The binder covered a largely helical surface of an RNA polymerase sigma factor from Chloroflexota, where aliphatic and aromatic side chains lay among arginines and glutamates. All structures and changes in binding described here came from computation, not measurement.

Target sequence: MDEAKAITQLKAGDIGGLQMLVEMYQIDAIQAACLITGDRVIAEDIVQTAFLRAFDKIKGFDETRPFRPWFLRIVINDSIKASSQQSRNVALSDDGDENYAFVLRKLAENIREPESSIEQEELVSEMRQAIIQLSPTQKAAIVMHYFLNLSTVDSASQLNCSPGTIRWHLSVARKRLRNLLAPFK

Starting binder, an 88-residue minibinder: SRALQAYYAYLFFLYHVLKDVFVEPAPPSDDPEIVRARRETRAAFERLKRAYDELMARPPEIVDERTAELVAQIQSAQKDVVKYARQA

Co-folded model of the target and the binder:
Amino acid sequence: MDEAKAITQLKAGDIGGLQMLVEMYQIDAIQAACLITGDRVIAEDIVQTAFLRAFDKIKGFDETRPFRPWFLRIVINDSIKASSQQSRNVALSDDGDENYAFVLRKLAENIREPESSIEQEELVSEMRQAIIQLSPTQKAAIVMHYFLNLSTVDSASQLNCSPGTIRWHLSVARKRLRNLLAPFK
Amino acid sequence: SRALQAYYAYLFFLYHVLKDVFVEPAPPSDDPEIVRARRETRAAFERLKRAYDELMARPPEIVDERTAELVAQIQSAQKDVVKYARQA
Repeated sequence: MDEAKAITQLKAGDIGGLQMLVEMYQIDAIQAACLITGDRVIAEDIVQTAFLRAFDKIKGFDETRPFRPWFLRIVINDSIKASSQQSRNVALSDDGDENYAFVLRKLAENIREPESSIEQEELVSEMRQAIIQLSPTQKAAIVMHYFLNLSTVDSASQLNCSPGTIRWHLSVARKRLRNLLAPFK
Repeated sequence: SRALQAYYAYLFFLYHVLKDVFVEPAPPSDDPEIVRARRETRAAFERLKRAYDELMARPPEIVDERTAELVAQIQSAQKDVVKYARQA
């Protein structure tokens, strides 16, 4: 079953089409939401809710346009909202490490050295912890630009701001990440 | 597979973040150790770039010993970029 058939099923009220979309998008969506919220439990809830919201809104989806950016808009907006609430309750979470650790372990089977997987997990954890300390809008800008490959124009549309504002958020975010991970001497 | 595709998306993420965050121009410095560290950071990033470019040029469904070698080279170079950037 391809994406177009899954969308047709959903527009007809057949929730069975959602299974294909979950298989296609769940991992990337959870990774993006986890990078923004810093909490995998919250990220999984956001993404599960996002698929249900997509089902509710699918009749209004313009099939001439790509589904992925339309769906990810739901995920990004809910992740920003959740991250804003978390700025008062700073928490460190290792929950997001499980997906990356699984992928690294599968690749390490061909490397024959589990130590490489552990080293990658350390950098991943350090990067995630640094991203958590960004403002919610700065986190979203980093994720939209670097992980989801959205242009500054598309990212501005997601946040209802100008492309110049996105470039400013990216500039501030990059400087903050540098200072957190490897400050200049 | 889907797990491998997710991992490649994360490699793309790290590559571009490391490029823009750690290899970006910095305030000038006359300190020889800082100059050396910045040179080592750029060299580590060039190693990362070469291994990353080769990995991404391969068919994504092929996972073999060369894939494992390239992933190990990428991971080692990523660590070196951060290590040397911390010295700069």

The binder's helix 1 made most of the contacts, running from target I27 past M127, Y146 and F147 to R174 and R178. Helix 3 reached target I111, E119 and Q120. Each step was made on the current lead, initially this design.

The first replacement was F12W, where the helix 1 phenylalanine had rested against target N149. Predicted affinity was essentially unchanged, and the lead stayed. The binder shifted and the tryptophan found no stable partner, suggesting that the N149 contact mattered little.

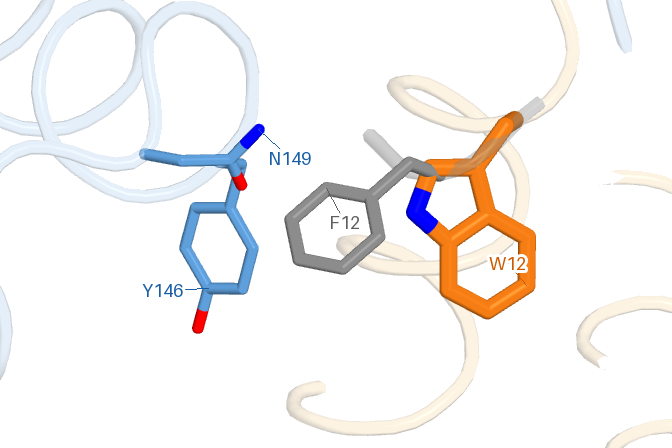
F12W near target Y146 and N149, with the old side chain gray, the new one orange and target residues blue. Each close-up shows one of several predicted models, with close polar atoms joined by dashes; the text follows the consensus of the predictions, so the two can differ.

F12G/F13V/R86A altered that position again, along with F13, which lay among target I131, I142, Y146 and F147, and helix 3's R86, salt-bridged to target E126. The modelled interaction became much weaker. Valine touched target M127, Y146 and F147 but neither isoleucine, and the salt bridge vanished. Either loss could have contributed.

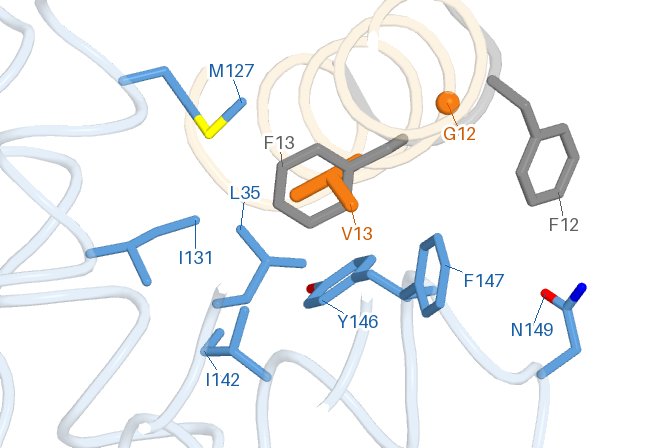
F13V and F12G with target I131, I142, Y146, F147 and N149.

In L14I/D20I/K79Y, the original leucine touched target M127, the aspartate hydrogen-bonded to Y146, and the helix 3 lysine paired with E119. The variant ranked far worse. It could not be placed reliably on the target, so contacts offered no explanation.

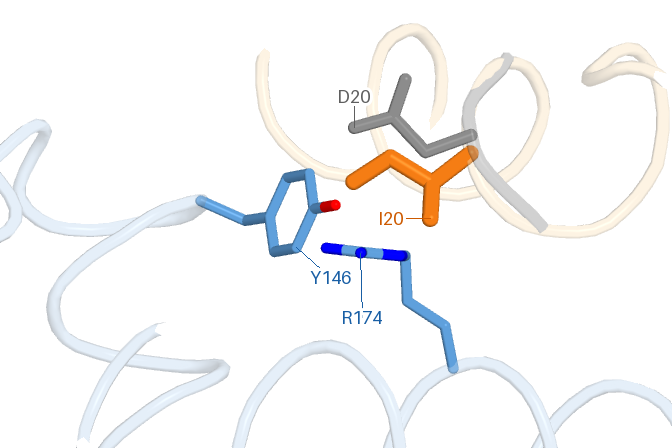
D20I, laid onto the earlier design's pose, beside target Y146 and R174.

Next came Y10E/V21E/K79L. Binder Y10 had touched target Y100 and V124, V21 had met target R174, L177 and R178, and K79 held the E119 bridge. Predicted affinity decreased sharply. In a shifted pose, the glutamates paired with target R128 and R178, while the leucine lay against S116 and Q120. The new salt bridges may not have repaid the lost nonpolar packing and lysine pairing.

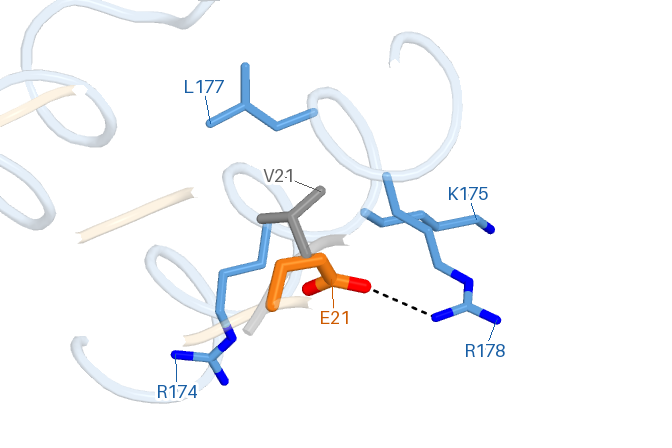
V21E among target R174, K175, L177 and R178.

A6L enlarged a helix 1 alanine that only grazed target I27 and Q31. The calculation disfavored it. Leucine contacted target Q31 and N99, while binder Y10 left V124 and hydrogen-bonded to Q31. A larger nonpolar group probably suited these polar neighbors poorly.

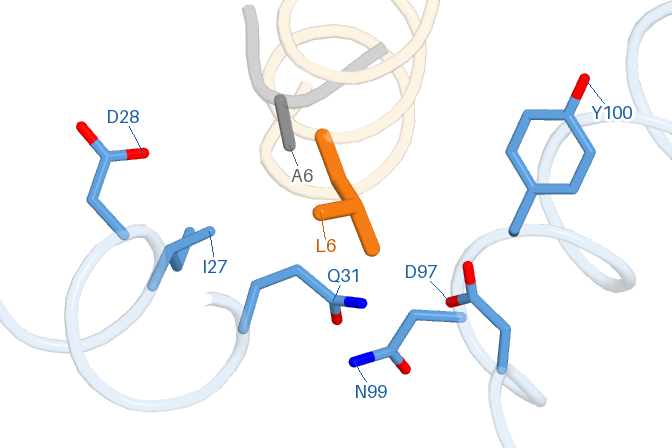
A6L near target I27, Q31 and N99.

D20R/R38K/A68V spanned all three helices, replacing the partner of target Y146, an arginine brushing F184 and an alanine against I111. It was expected to reduce affinity greatly, and no dependable binding geometry emerged. Placing a positive charge near target R174 was one possible cause, though not isolated.

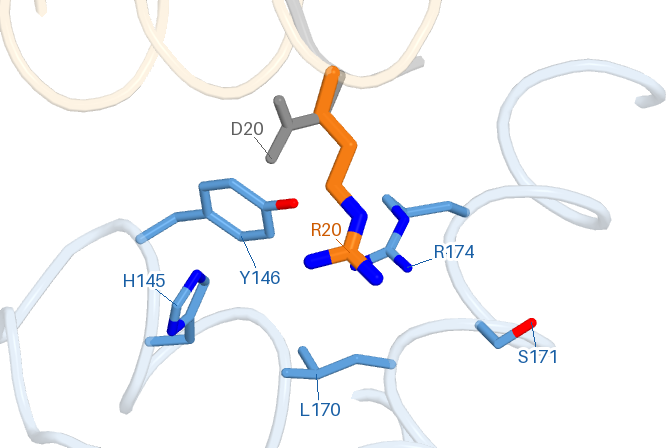
D20R, superimposed on the earlier design's pose, near target H145, Y146 and R174.

F13L/L14F/A85P changed the ring beside target I142 and Y146, the leucine on M127, and a helix 3 alanine whose backbone hydrogen-bonded to R178. This ranked far below the current lead. The binder moved, with L13 touching only target L35 and I142, and F14 reaching M127, I131 and L181. Proline lost the hydrogen bond and may also have strained its helix.

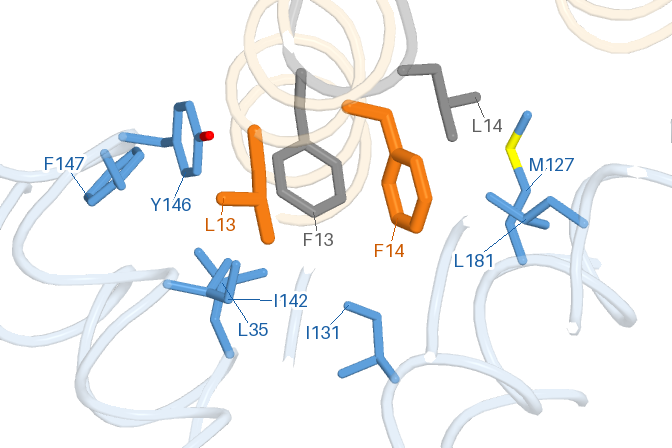
F13L and L14F with target L35, M127, I131, I142 and L181.

H16S/V21I/F22L involved the later turns of helix 1. The histidine had touched target Y146, the valine R174, L177 and R178, and the phenylalanine R178, L181 and A182. The modelled interaction got stronger, and this became the current lead. Serine stayed against target Y146, isoleucine added L181 and a backbone hydrogen bond to R178, and leucine met K185. In the shifted pose, binder Y10, F13 and L18 gained target L35, V143 and L123, respectively. The helix seemed better seated, although no single replacement could be credited.

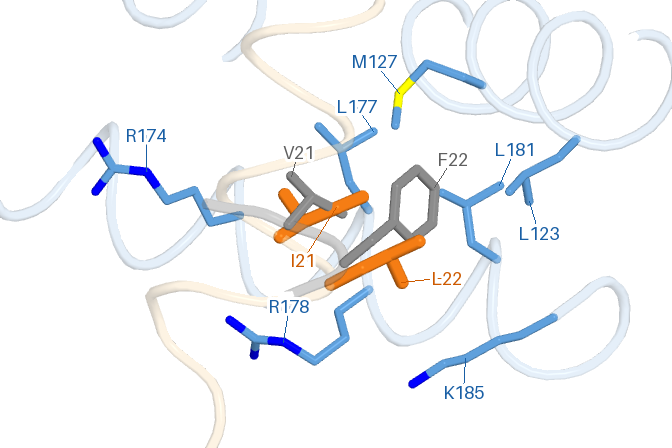
V21I and F22L beside target R174, L177, R178, L181 and K185.

On that background, A9W/V63W/A88Y put aromatics at one helix 1 site and two loop sites that had skimmed target F147, N110 and K185, respectively. Predicted affinity decreased. W9 engaged target D28 and F147, Y88 lay on K185, and W63 had no lasting contact. Binder F13 lost target V143, hinting that added bulk disturbed the existing fit.

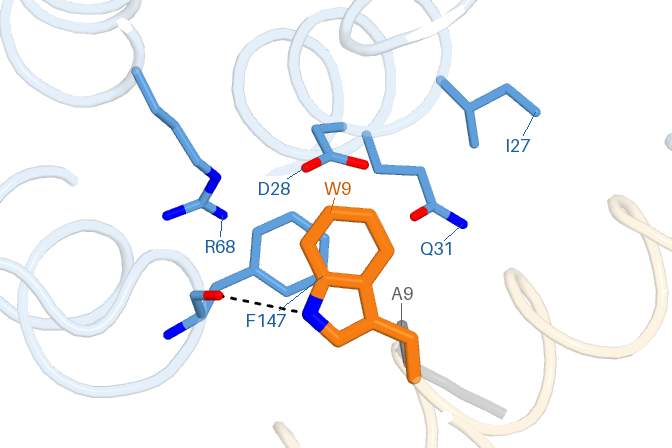
A9W near target D28, Q31 and F147.

A3D/A68P/V71M replaced a helix 1 alanine without a regular partner and two helix 3 residues beside target I111. The ranking hardly moved, and the lead was retained. Aspartate grazed target V103 and L104, while proline and methionine both met I111. This edge of the interface appeared tolerant.

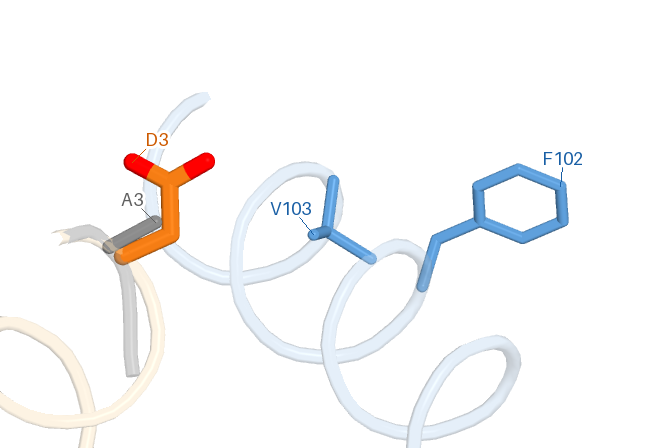
A3D beside target F102 and V103.

In R2I/Y15N/V17I, all on helix 1, the arginine had contacted target I27 and the E23 backbone, the tyrosine had brushed Q120, and the valine had sat against M127 and Y146. The combination ranked worse. I2 lost the E23 hydrogen bond, N15 made no consistent contact, and I17 added target I142. Crowding at position 17 or asparagine's low helix propensity might have been responsible.

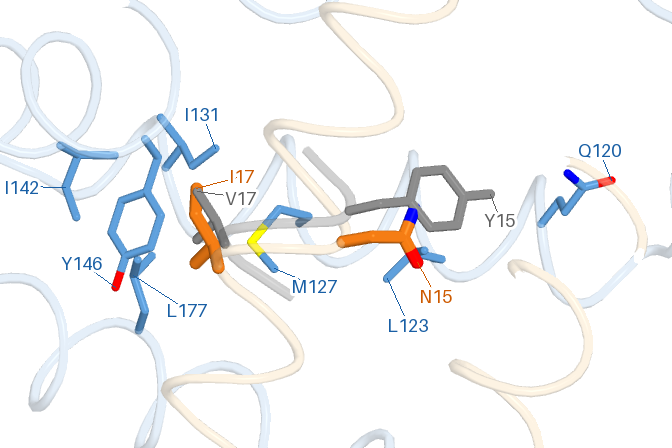
V17I and Y15N with target Q120, M127, I142 and Y146.

I21L moved a branch point in the residue lying against target R174, L177 and L181. The modelled interaction weakened markedly. Leucine kept R174 and L177 but lost L181 and the backbone bond to R178. The pose changed, and the recently gained contacts with target L35, V143 and L123 disappeared. Side-chain shape here apparently helped position the whole helix.

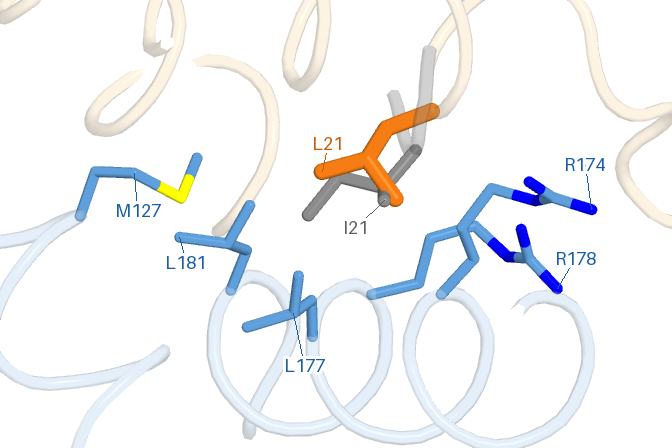
I21L among target M127, R174, L177, R178 and L181.

A6K/Y7L/F13L followed. The alanine's backbone had hydrogen-bonded to target Q31, the tyrosine had no persistent contact, and the phenylalanine was surrounded by L35, I131, I142, V143, Y146 and F147. The calculation strongly disfavored the variant and left its placement uncertain. Loss of the F13 ring was a plausible cause, shared with two earlier steps but never tested alone.

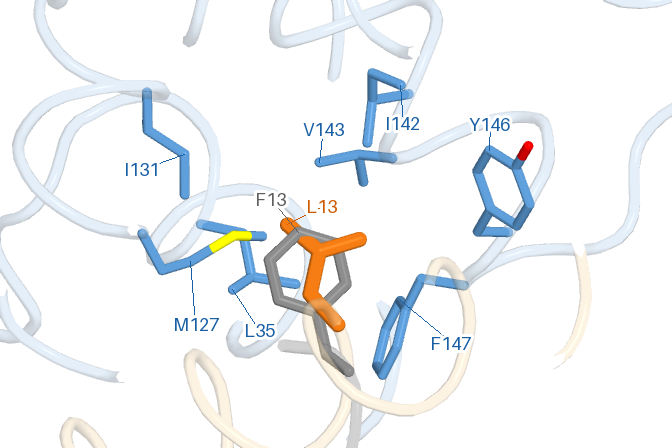
F13L amid target L35, I131, I142, V143, Y146 and F147.

I21V restored the starting residue at the site facing target R174, L177 and L181. Predicted affinity stayed about level, and the lead kept isoleucine. Valine touched R174, L177 and R178 and preserved the backbone hydrogen bond. Unlike leucine, both residues branch at the beta carbon, which was probably what mattered. The earlier gain therefore likely owed more to H16S, F22L or both.

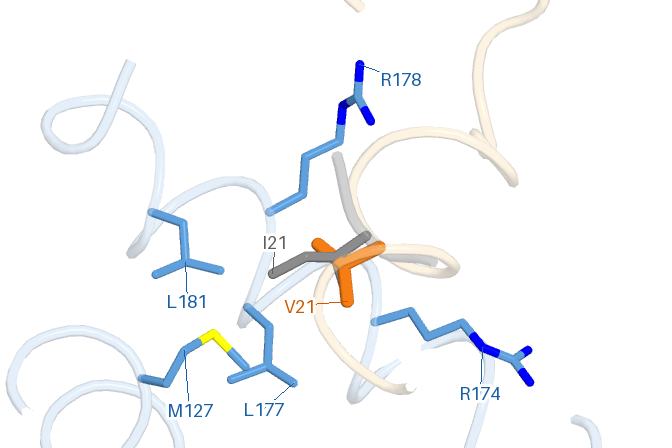
I21V with target R174, L177, R178 and L181.

L14A/K79E/R86Q replaced a leucine on target V124, a lysine just reaching Q120 and an arginine hydrogen-bonded to the F184 backbone. A large drop in affinity was predicted. A14 and Q86 made only glancing contacts, E79 hydrogen-bonded to target S116, and binder F13 lost V143. Reduced packing and less positive charge near target E119 were both possible causes.

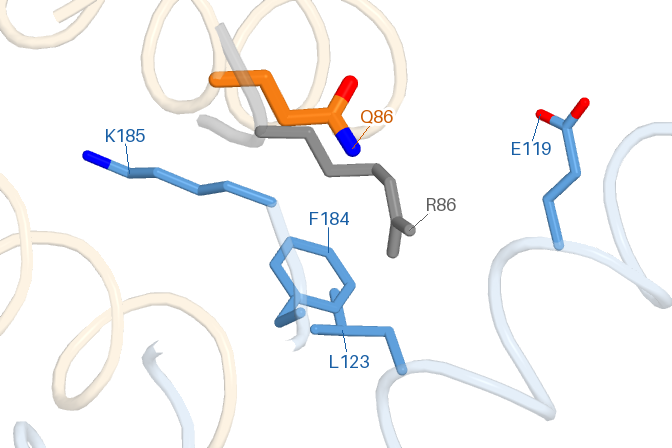
R86Q near target E119, L123, F184 and K185.

P25F changed a proline at the end of helix 1 that had lightly touched target R178. It was expected to enhance affinity and was carried into the current lead. The ring lay against target R174, its backbone hydrogen-bonded to R178, and binder P27 also met R178. The gain plausibly came from aromatic packing along an arginine, a less constrained backbone, or both.

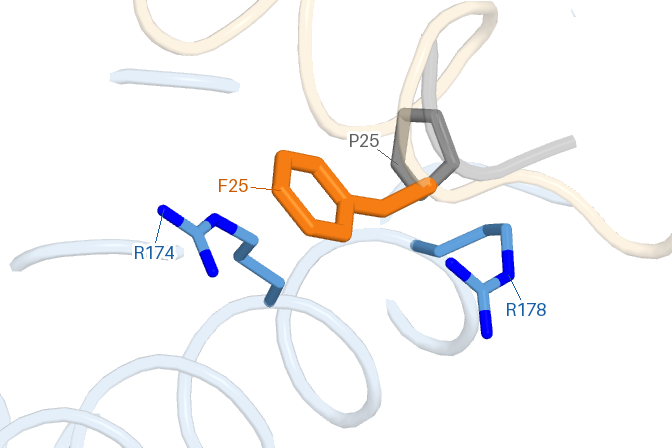
P25F beside target R174 and R178.

K79R exchanged the helix 3 lysine resting on target Q120 for another basic residue. The calculation showed no clear preference, so lysine remained. Arginine touched the same glutamine, apparently filling the same role, while binder Y10 gained a hydrogen bond to target R128.

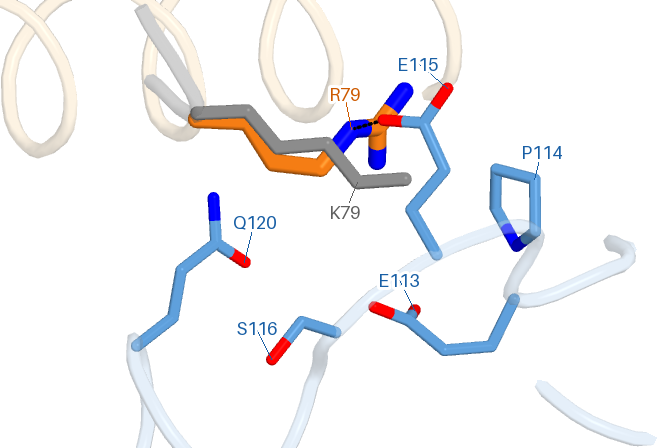
K79R near target E115, S116 and Q120.

The best design overall carried H16S/V21I/F22L/P25F. It ranked far better than the start, and its interface was modelled with confidence.

Final binder: SRALQAYYAYLFFLYSVLKDILVEFAPPSDDPEIVRARRETRAAFERLKRAYDELMARPPEIVDERTAELVAQIQSAQKDVVKYARQA

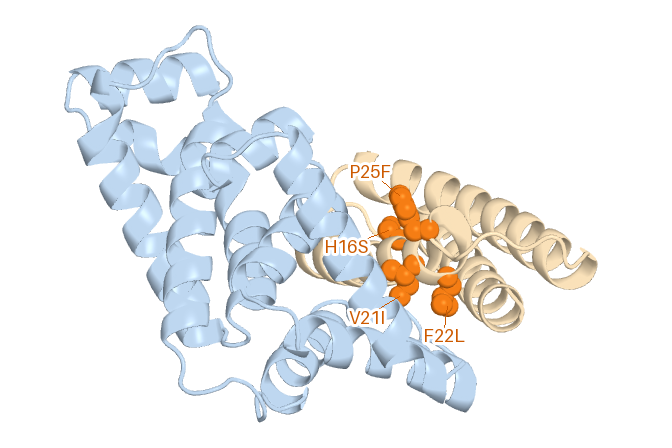
The final complex, with the target pale blue, the binder pale orange and side chains differing from the start as orange spheres.

For this target, the predictions favored a helix with a largely nonpolar face. Binder F13 filled the cluster around target I131, I142 and F147, supported by Y10 on L35 and R128, and by L14, V17 and L18 along L123, V124 and M127. Binder D20 hydrogen-bonded to target Y146, and R86 on helix 3 to the target backbone. Support for keeping these came only from contacts and combined replacements, as it did for adopting S16 and L22.

Single replacements gave clearer guidance, favoring isoleucine or valine at binder position 21, phenylalanine at 25 against target R174, and alanine over leucine at 6. Positions 12 and 79 tolerated conservative exchanges. The calculations argued against leucine at 21 and against combinations that shrank F13 or removed D20, and extra contacts alone were no guarantee of higher predicted affinity.